Mutations in a minibinder against a DUF4440 domain-containing protein

The target is a DUF4440 domain-containing protein from Alteromonadales.

Target sequence: MLKPLAILTFLLASPQGFAQIDVTIPKEHCLKAVDIVANKDLTLMKQIYMPIEASDAQYRAFIQEIHDWAFVKDYSGINEFTTKGVKIFEHAKTSDNDYIRGSAQRWGHDTEVWVYYSFHSTNRTTNAPATKGGFCQFALLNDTWYMINLLK

Starting binder sequence: EEEELKKLIRRIIQDFNEFFDDDDDDDDEYYDVSFNGKTIRLTDTQFNVIKQMLTPKQKELLKKLLVGKYDVDV

Computed backbone of the complex, before any changes:
């Protein structure tokens, strides 16, 4: 007699709840921000960025500005891009932090996630090695994560 | 105003201190900001986080207050 009950345990979804925020997608999409900037990938930008009222030309101009900063004008590229940690803001609409509350007011979310990153480059003005740090910002709206900044 | 920007910068540094790794402290890139003749020194990581949190008007003021780096893109 076969014991098929073990198969049923594989059908259970990952735990999901308000007390536990799953940051897998923000972490993955922060890495994709590098691909957007490096490859000037408008299609990927539209897949992960907050939907805004903008033409393709406006999107391309925004991406081009960040690309030029990282690869052409100010820095010599994005090397060894690493995500370092995550900050979760669960009550953004009533946050004591004006910037978190302002972001929530602008986009309408109540949960925001920052994914910390660093990368190595060379500063083109000084010719010195540089470690650049920042964060990828994500708003949670209707159970979907949207990126609301692009590296710079 | 200059004093409002100073308070904002200090609050951002305090609120996000856990994001600033010790390894970032050894970078050669730093930014000195002068407020009423007193200077605070920001690491590159601190500076970049602060820039992302500022309005365009606050960025313009920050650029004016940078010591010795007038061509820095803020």
């Amino acid at each position: 007699m076969l014991k098929p009950l073990a198969i049923l345990t594989f059908l259970l979804a990952s735990p999901q709840g308000f007390a536990q925020i799953d940051v897998t997608i923000p972490k993955e999409h922060c890495l994709k921000a590098v691909d957007i900037v490096a490859n000037k990938d408008l299609t990927l930008m539209k897949q992960i960025y907050m939907p805004i009222e903008a033409s393709d030309a406006q999107y391309r101009a925004f991406i081009q500005e960040i690309h030029d900063w990282a690869f052409v004008k100010d820095y010599s590229g994005i090397n060894e891009f690493t995500t370092k940690g995550v900050k979760i803001f669960e009550h953004a609409k009533t946050s004591d932090n004006d910037y978190i509350r302002g972001s929530a007011q602008r986009w309408g979310h109540d949960t925001e996630v920052w994914v910390y990153y660093s990368f190595h480059s060379t500063n083109r003005t000084t010719n010195a090695p540089a470690t650049k740090g920042g964060f990828c910002q994500f708003a949670l709206l209707n159970d979907t994560w949207y990126m609301i900044n692009l590296l710079k | 105003e200059e004093e409002e920007l100073k308070k904002l910068i200090r609050r951002i540094i305090q609120d996000f201190n856990e994001f600033f790794d010790d390894d970032d402290d050894d970078d050669d890139e730093y930014y000195d900001v002068s407020f009423n003749g007193k200077t605070i020194r920001l690491t590159d990581t601190q500076f970049n986080v602060i820039k992302q949190m500022l309005t365009p008007k606050q960025k313009e003021l920050l650029k004016k207050l940078l010591v010795g780096k007038y061509d820095v893109d803020v």

All structures and outcomes described here are computational predictions, not measurements.

In round 1, the binder carrying R11K+D27G+M53Q is predicted to outperform the starting design. K11 forms a salt bridge with target D96, which the arginine only grazed. Q53, in the binder's second helix, keeps the methionine's packing against target Y99 and W114 and adds a hydrogen bond to target N97, while loop residue G27 gives up the aspartate's packing on target T131. The new polar contacts may help, but no mutation can be credited alone. All three carry forward into the reference, the best design so far.

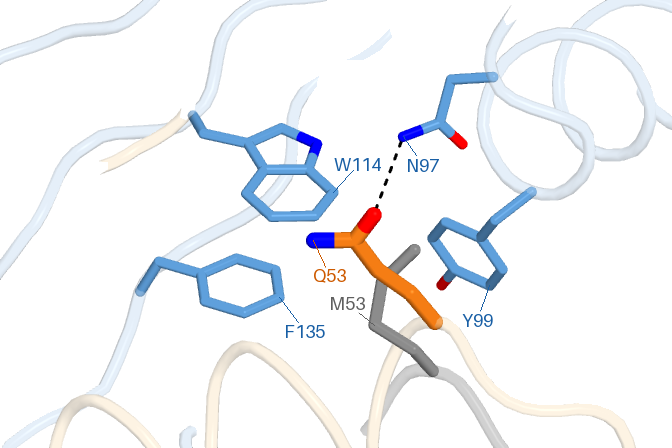
M53Q beside target N97, Y99, W114 and F135, with the old side chain gray, the new one orange and target residues blue. These views use one predicted model apiece and draw its polar contacts as dashes; only those that persist from model to model count as bonds in the text.

In round 2, D23E+E29R+Q52I makes predicted binding far worse, with no reliable placement of the binder. In the reference, binder D23 only brushes target K84, but binder E29 pairs with target K132 and hydrogen-bonds to target Y75 and N123, and binder Q52 hydrogen-bonds to target Y99. Arginine could repel the lysine, and an isoleucine side chain cannot hydrogen-bond, so either may contribute.

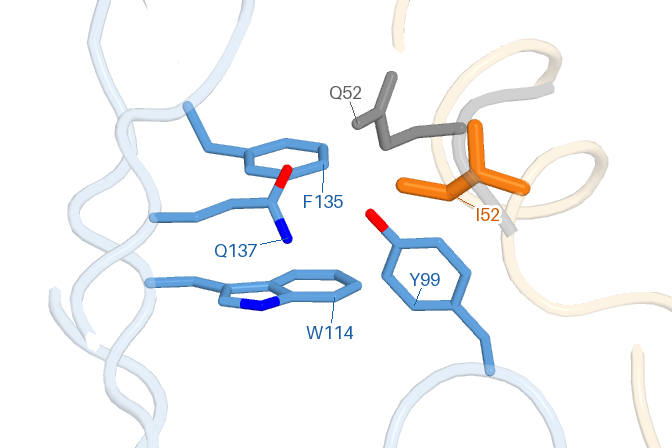
Q52I with target Y99, W114, F135 and Q137.

Introducing F16L+F19R in round 3 sharply lowers predicted affinity and leaves the pose uncertain. Both phenylalanines sit in the binder's first helix, F16 against target K87, F89, W114 and Y116, and F19 against target G85, V86, K87 and Y116. Broad rings probably cover these strands better than a smaller leucine or a charged arginine.

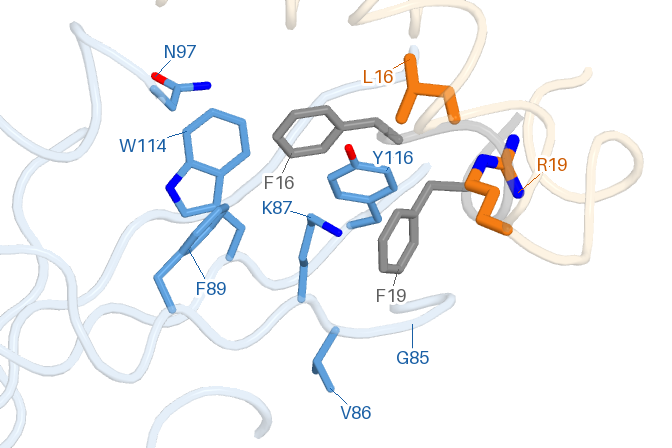
F16L+F19R, laid onto the earlier pose, with target K87, F89, W114 and Y116.

G27S, placed in the reference in round 4, shifts predicted binding strongly for the better. The glycine only skimmed target P129, A130 and T131, whereas serine hydrogen-bonds to the T131 backbone. The binder also moves: its D15 gains a salt bridge with target K87, its F20 settles on target K84 and Y116, and its F16 leaves target K87 and F89. The gain may owe as much to this new pose as to the hydrogen bond. S27 is kept.

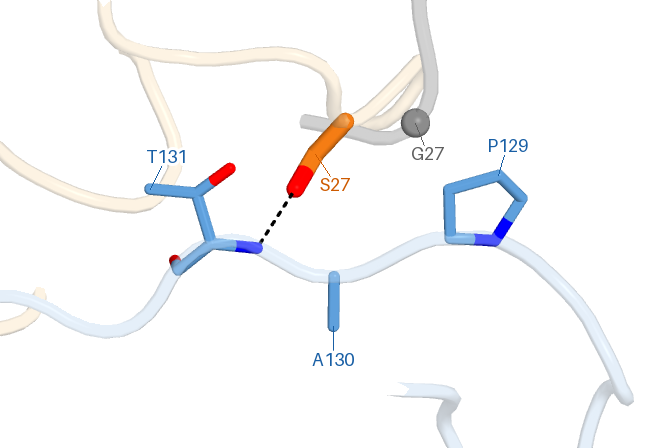
G27S with target P129, A130 and T131.

In round 5, the binder carrying S27E+Q52E+Q53D is predicted to fall far short of the reference, and no dependable complex emerges. The mutations replace the serine bonded to target T131, the glutamine bonded to the backbone of target F135, and the glutamine lying against target Y99, W114 and F135. Burying carboxylates near those rings is likely costly.

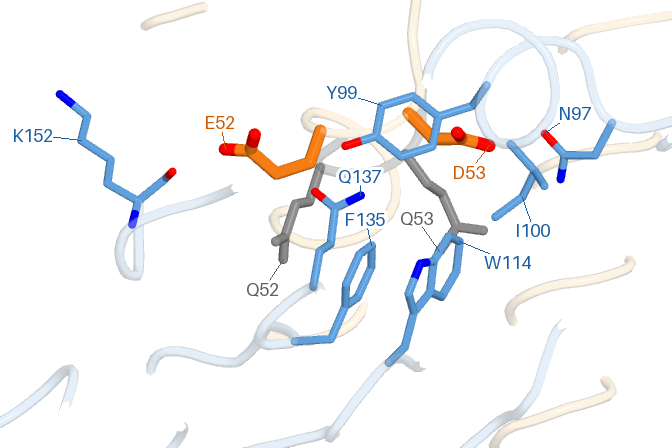
Q52E+Q53D, laid onto the earlier pose, with target Y99, W114, F135 and Q137.

In round 6, D15R+S27K+Q53N makes modelled binding far weaker, again without a trustworthy pose. R15 puts a positive charge where the aspartate paired with target K87, K27 is much longer than the serine beside target T131, and N53 may be too short to reach the target's aromatic rings. Their effects cannot be separated.

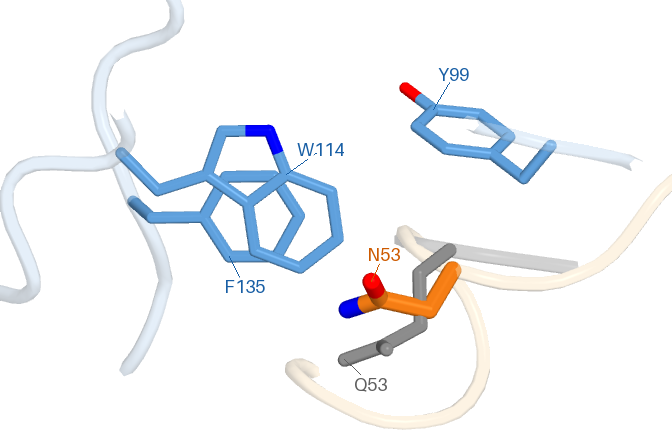
Q53N, laid onto the earlier pose, with target Y99, W114 and F135.

Introducing D24S+S27V+D44E in round 7 greatly lowers predicted affinity. In the binder's loop, S24 loses the salt bridge to target K84, and V27 loses the hydrogen bond to target T131. E44, in the second helix, keeps its bridge to target K132 and adds hydrogen bonds to target Y75 and N123. The loop's losses may outweigh those additions.

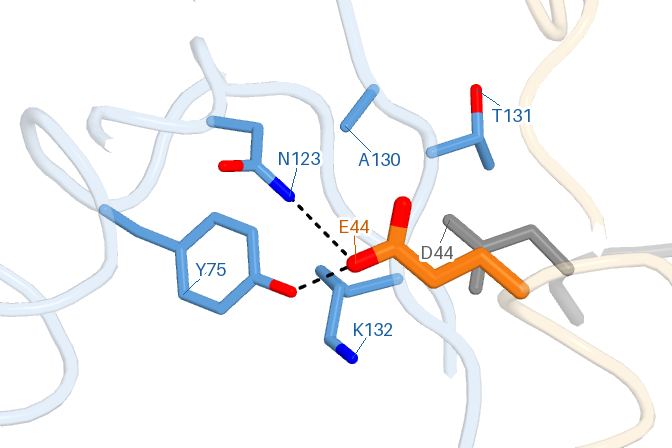
D44E with target Y75, N123, A130, T131 and K132.

F19R+Q53Y, placed in the reference in round 8, shifts predicted binding strongly for the worse, and the binder finds no convincing position. Arginine replaces a ring resting on target K84, G85, V86 and Y116, possibly bringing like charges together, while tyrosine may crowd target Y99, W114 and F135. As in round 3, F19R is not tested alone.

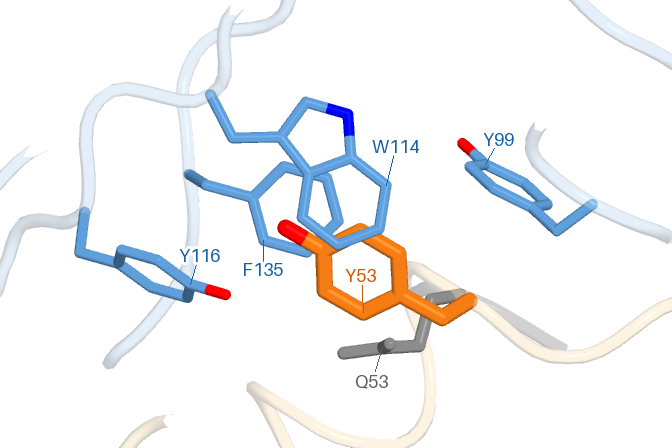
Q53Y, laid onto the earlier pose, with target Y99, W114, Y116 and F135.

In round 9, the binder carrying D44S+Y70P roughly matches the reference in predicted binding. S44 trades the salt bridge with target K132 for a hydrogen bond to the backbone of target T131, which may compensate. Binder loop position 70 makes no lasting target contact with either side chain. Neither mutation is kept.

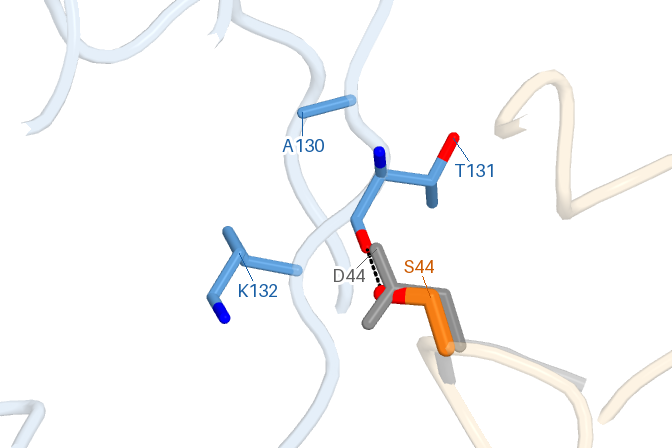
D44S with target A130, T131 and K132.

In round 10, D24H makes predicted binding far worse. The salt bridge to target K84 disappears, the histidine only grazes target H120, and binder S27 loses its hydrogen bond to target T131. Together with round 7, this suggests that the aspartate's charge holds the loop in place.

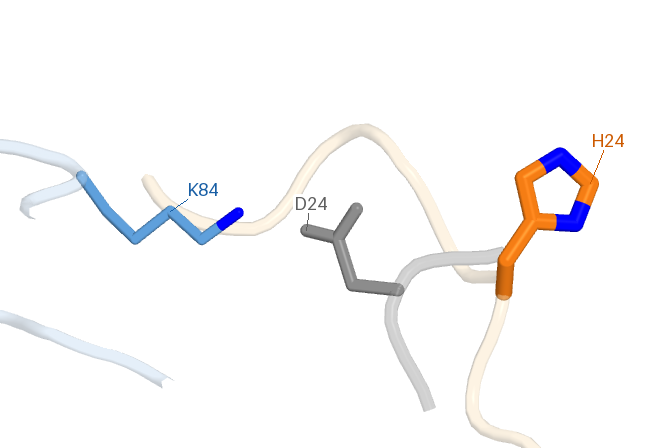
D24H with target K84.

Introducing V49A+Q58W in round 11 lowers computed affinity by a large margin. Binder V49 lies on target G133 and G134, while alanine hardly reaches the surface, and binder D44 loses its bridge to target K132. Position 58, in the binder's third helix, only brushes target D98 before and after. Glycines leave room for a partner's side chain, so losing the valine's bulk is a plausible but unproven cause.

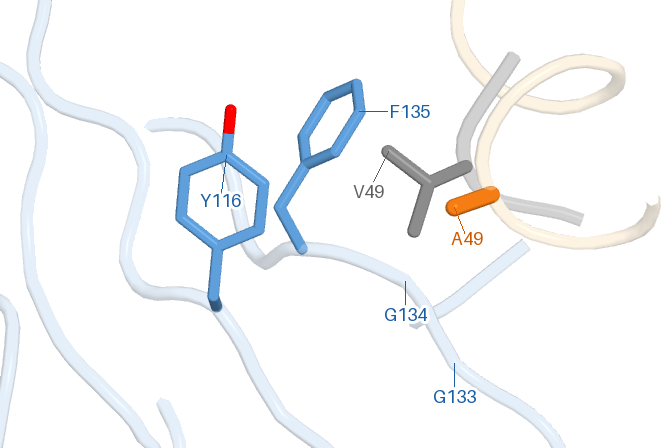
V49A with target Y116, G133, G134 and F135.

I13L+T55I, placed in the reference in round 12, shifts predicted binding favorably. In the loop after the binder's second helix, T55 scarcely met target D98, whereas I55 packs against both D98 and Y99 of the target. Binder position 13 has no stable target contact either way. The added nonpolar packing is the likelier explanation, though an effect of L13 within the binder is possible. Both mutations carry forward.

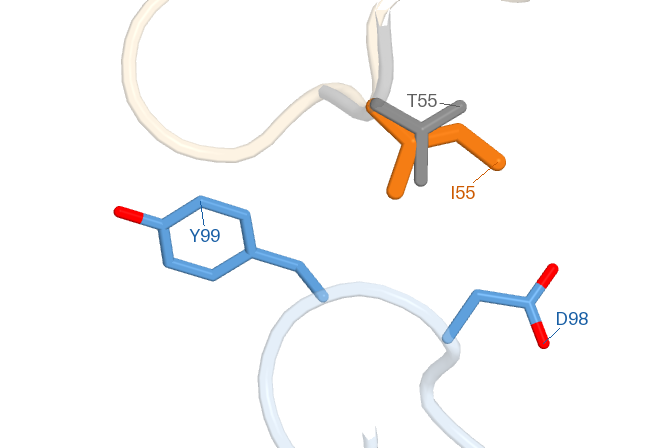
T55I with target D98 and Y99.

In round 13, the binder carrying Q53M is predicted to underperform the reference by a wide margin. Glutamine lies against target Y99, W114 and F135, while the restored methionine meets target F89, N97, I100 and W114. The pose changes, bringing binder F16 onto the target but breaking the bridge from binder D15 to target K87. Methionine seems to draw the binder into a less favorable arrangement.

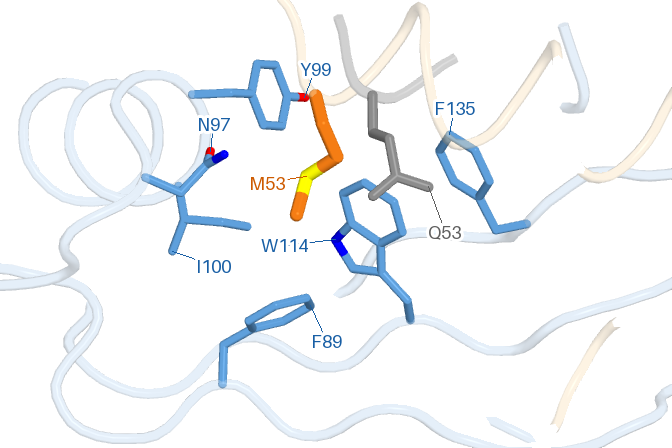
Q53M with target F89, N97, Y99, I100, W114 and F135.

In round 14, I9V+D15E+T45I makes little difference to predicted binding and is not kept. Binder position 9 has no steady hold on the target, E15 retains the bridge to target K87, and I45 rests on target T131 and G133 as threonine did. Binder S27 swaps its hydrogen bond for packing on target A130 and T131, so that bond appears replaceable here.

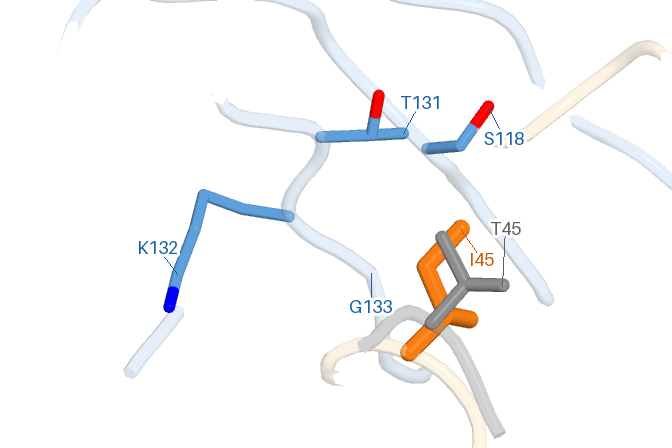
T45I with target S118, T131, K132 and G133.

Introducing Q53F in round 15 steeply lowers predicted affinity. The ring contacts target N97 and W114, leaving target Y99 and F135. The binder moves as well, separating its D15 from target K87 and its F19 from target K84. The resemblance to round 13 suggests that hydrophobic bulk cannot stand in for glutamine's fit, even among aromatic neighbors.

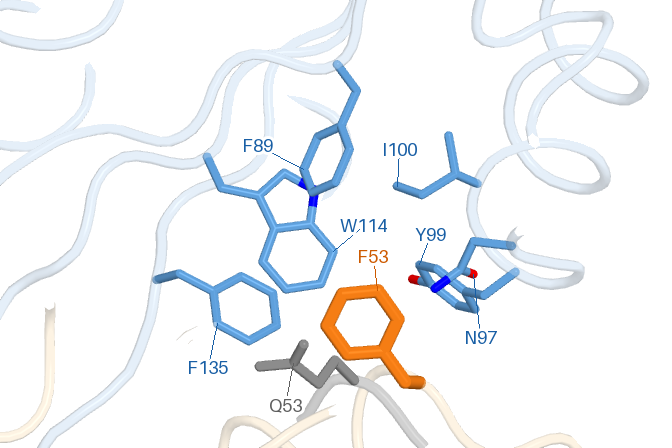
Q53F with target F89, N97, Y99, I100, W114 and F135.

D15E, placed alone in the reference in round 16, leaves predicted binding about where it was and is not adopted. Glutamate loses the aspartate's packing on target K87 but keeps the salt bridge, suggesting that charge matters more than length.

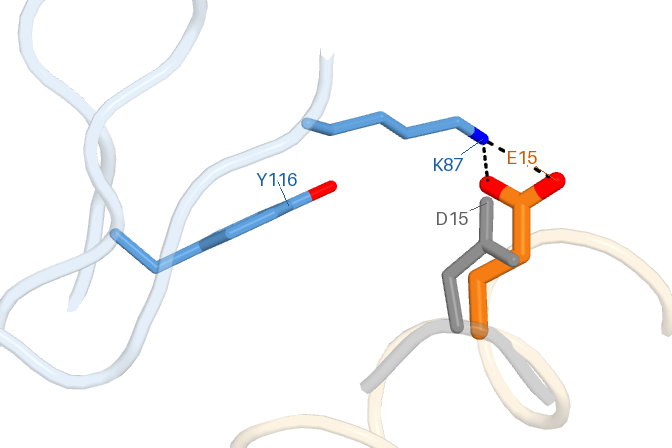
D15E with target K87 and Y116.

In round 17, the binder carrying S27V+I55R+Q58E is predicted to underperform the reference. V27 loses the hydrogen bond to target T131, R55 exchanges packing on target D98 and Y99 for a salt bridge to D98, and E58 makes no consistent contact. The pose shifts, and binder D15 loses its bridge to target K87. The new charge pair apparently does not cover these losses.

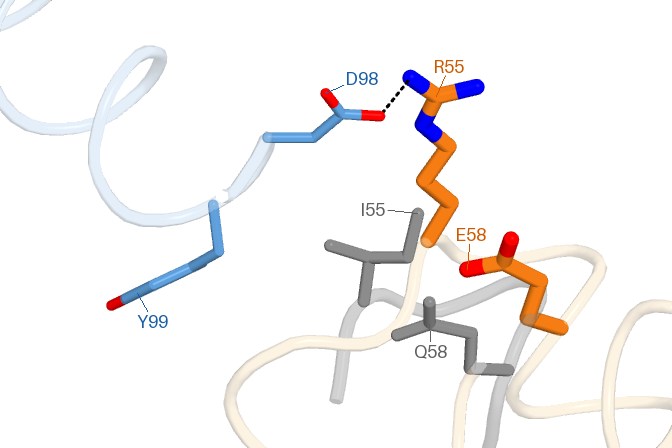
I55R+Q58E with target D98 and Y99.

The best design is the one from round 12, which differs from the start by R11K+I13L+D27S+M53Q+T55I. It is predicted to bind far better than the start, with a confidently modelled interface.

Final binder sequence: EEEELKKLIRKILQDFNEFFDDDDDDSDEYYDVSFNGKTIRLTDTQFNVIKQQLIPKQKELLKKLLVGKYDVDV

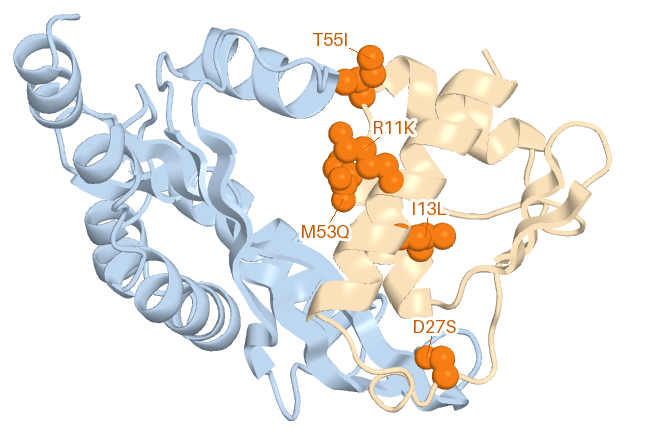
The whole final complex, with the target pale blue, the binder pale orange and side chains that differ from the start as orange spheres.

The predictions favor a binder that meets the target's lysines with acids: aspartate at position 24 for target K84, and aspartate or glutamate at 15 for target K87. They favor a small polar serine at 27 beside target T131, and glutamine at 53 against target Y99, W114 and F135. On weaker evidence from combined mutations, they also favor phenylalanine at 19 over the target's strands, valine at 49 on target G133 and G134, glutamine at 52 at the backbone of target F135, and isoleucine at 55 against target D98 and Y99. Binder positions 44 and 45 appear more tolerant, accepting serine and isoleucine respectively.

The binder changes most clearly disfavored are histidine at 24 and methionine or phenylalanine at 53. Arginine at 19 and valine or long charged side chains at 27 also look best avoided, although they appear only alongside other mutations.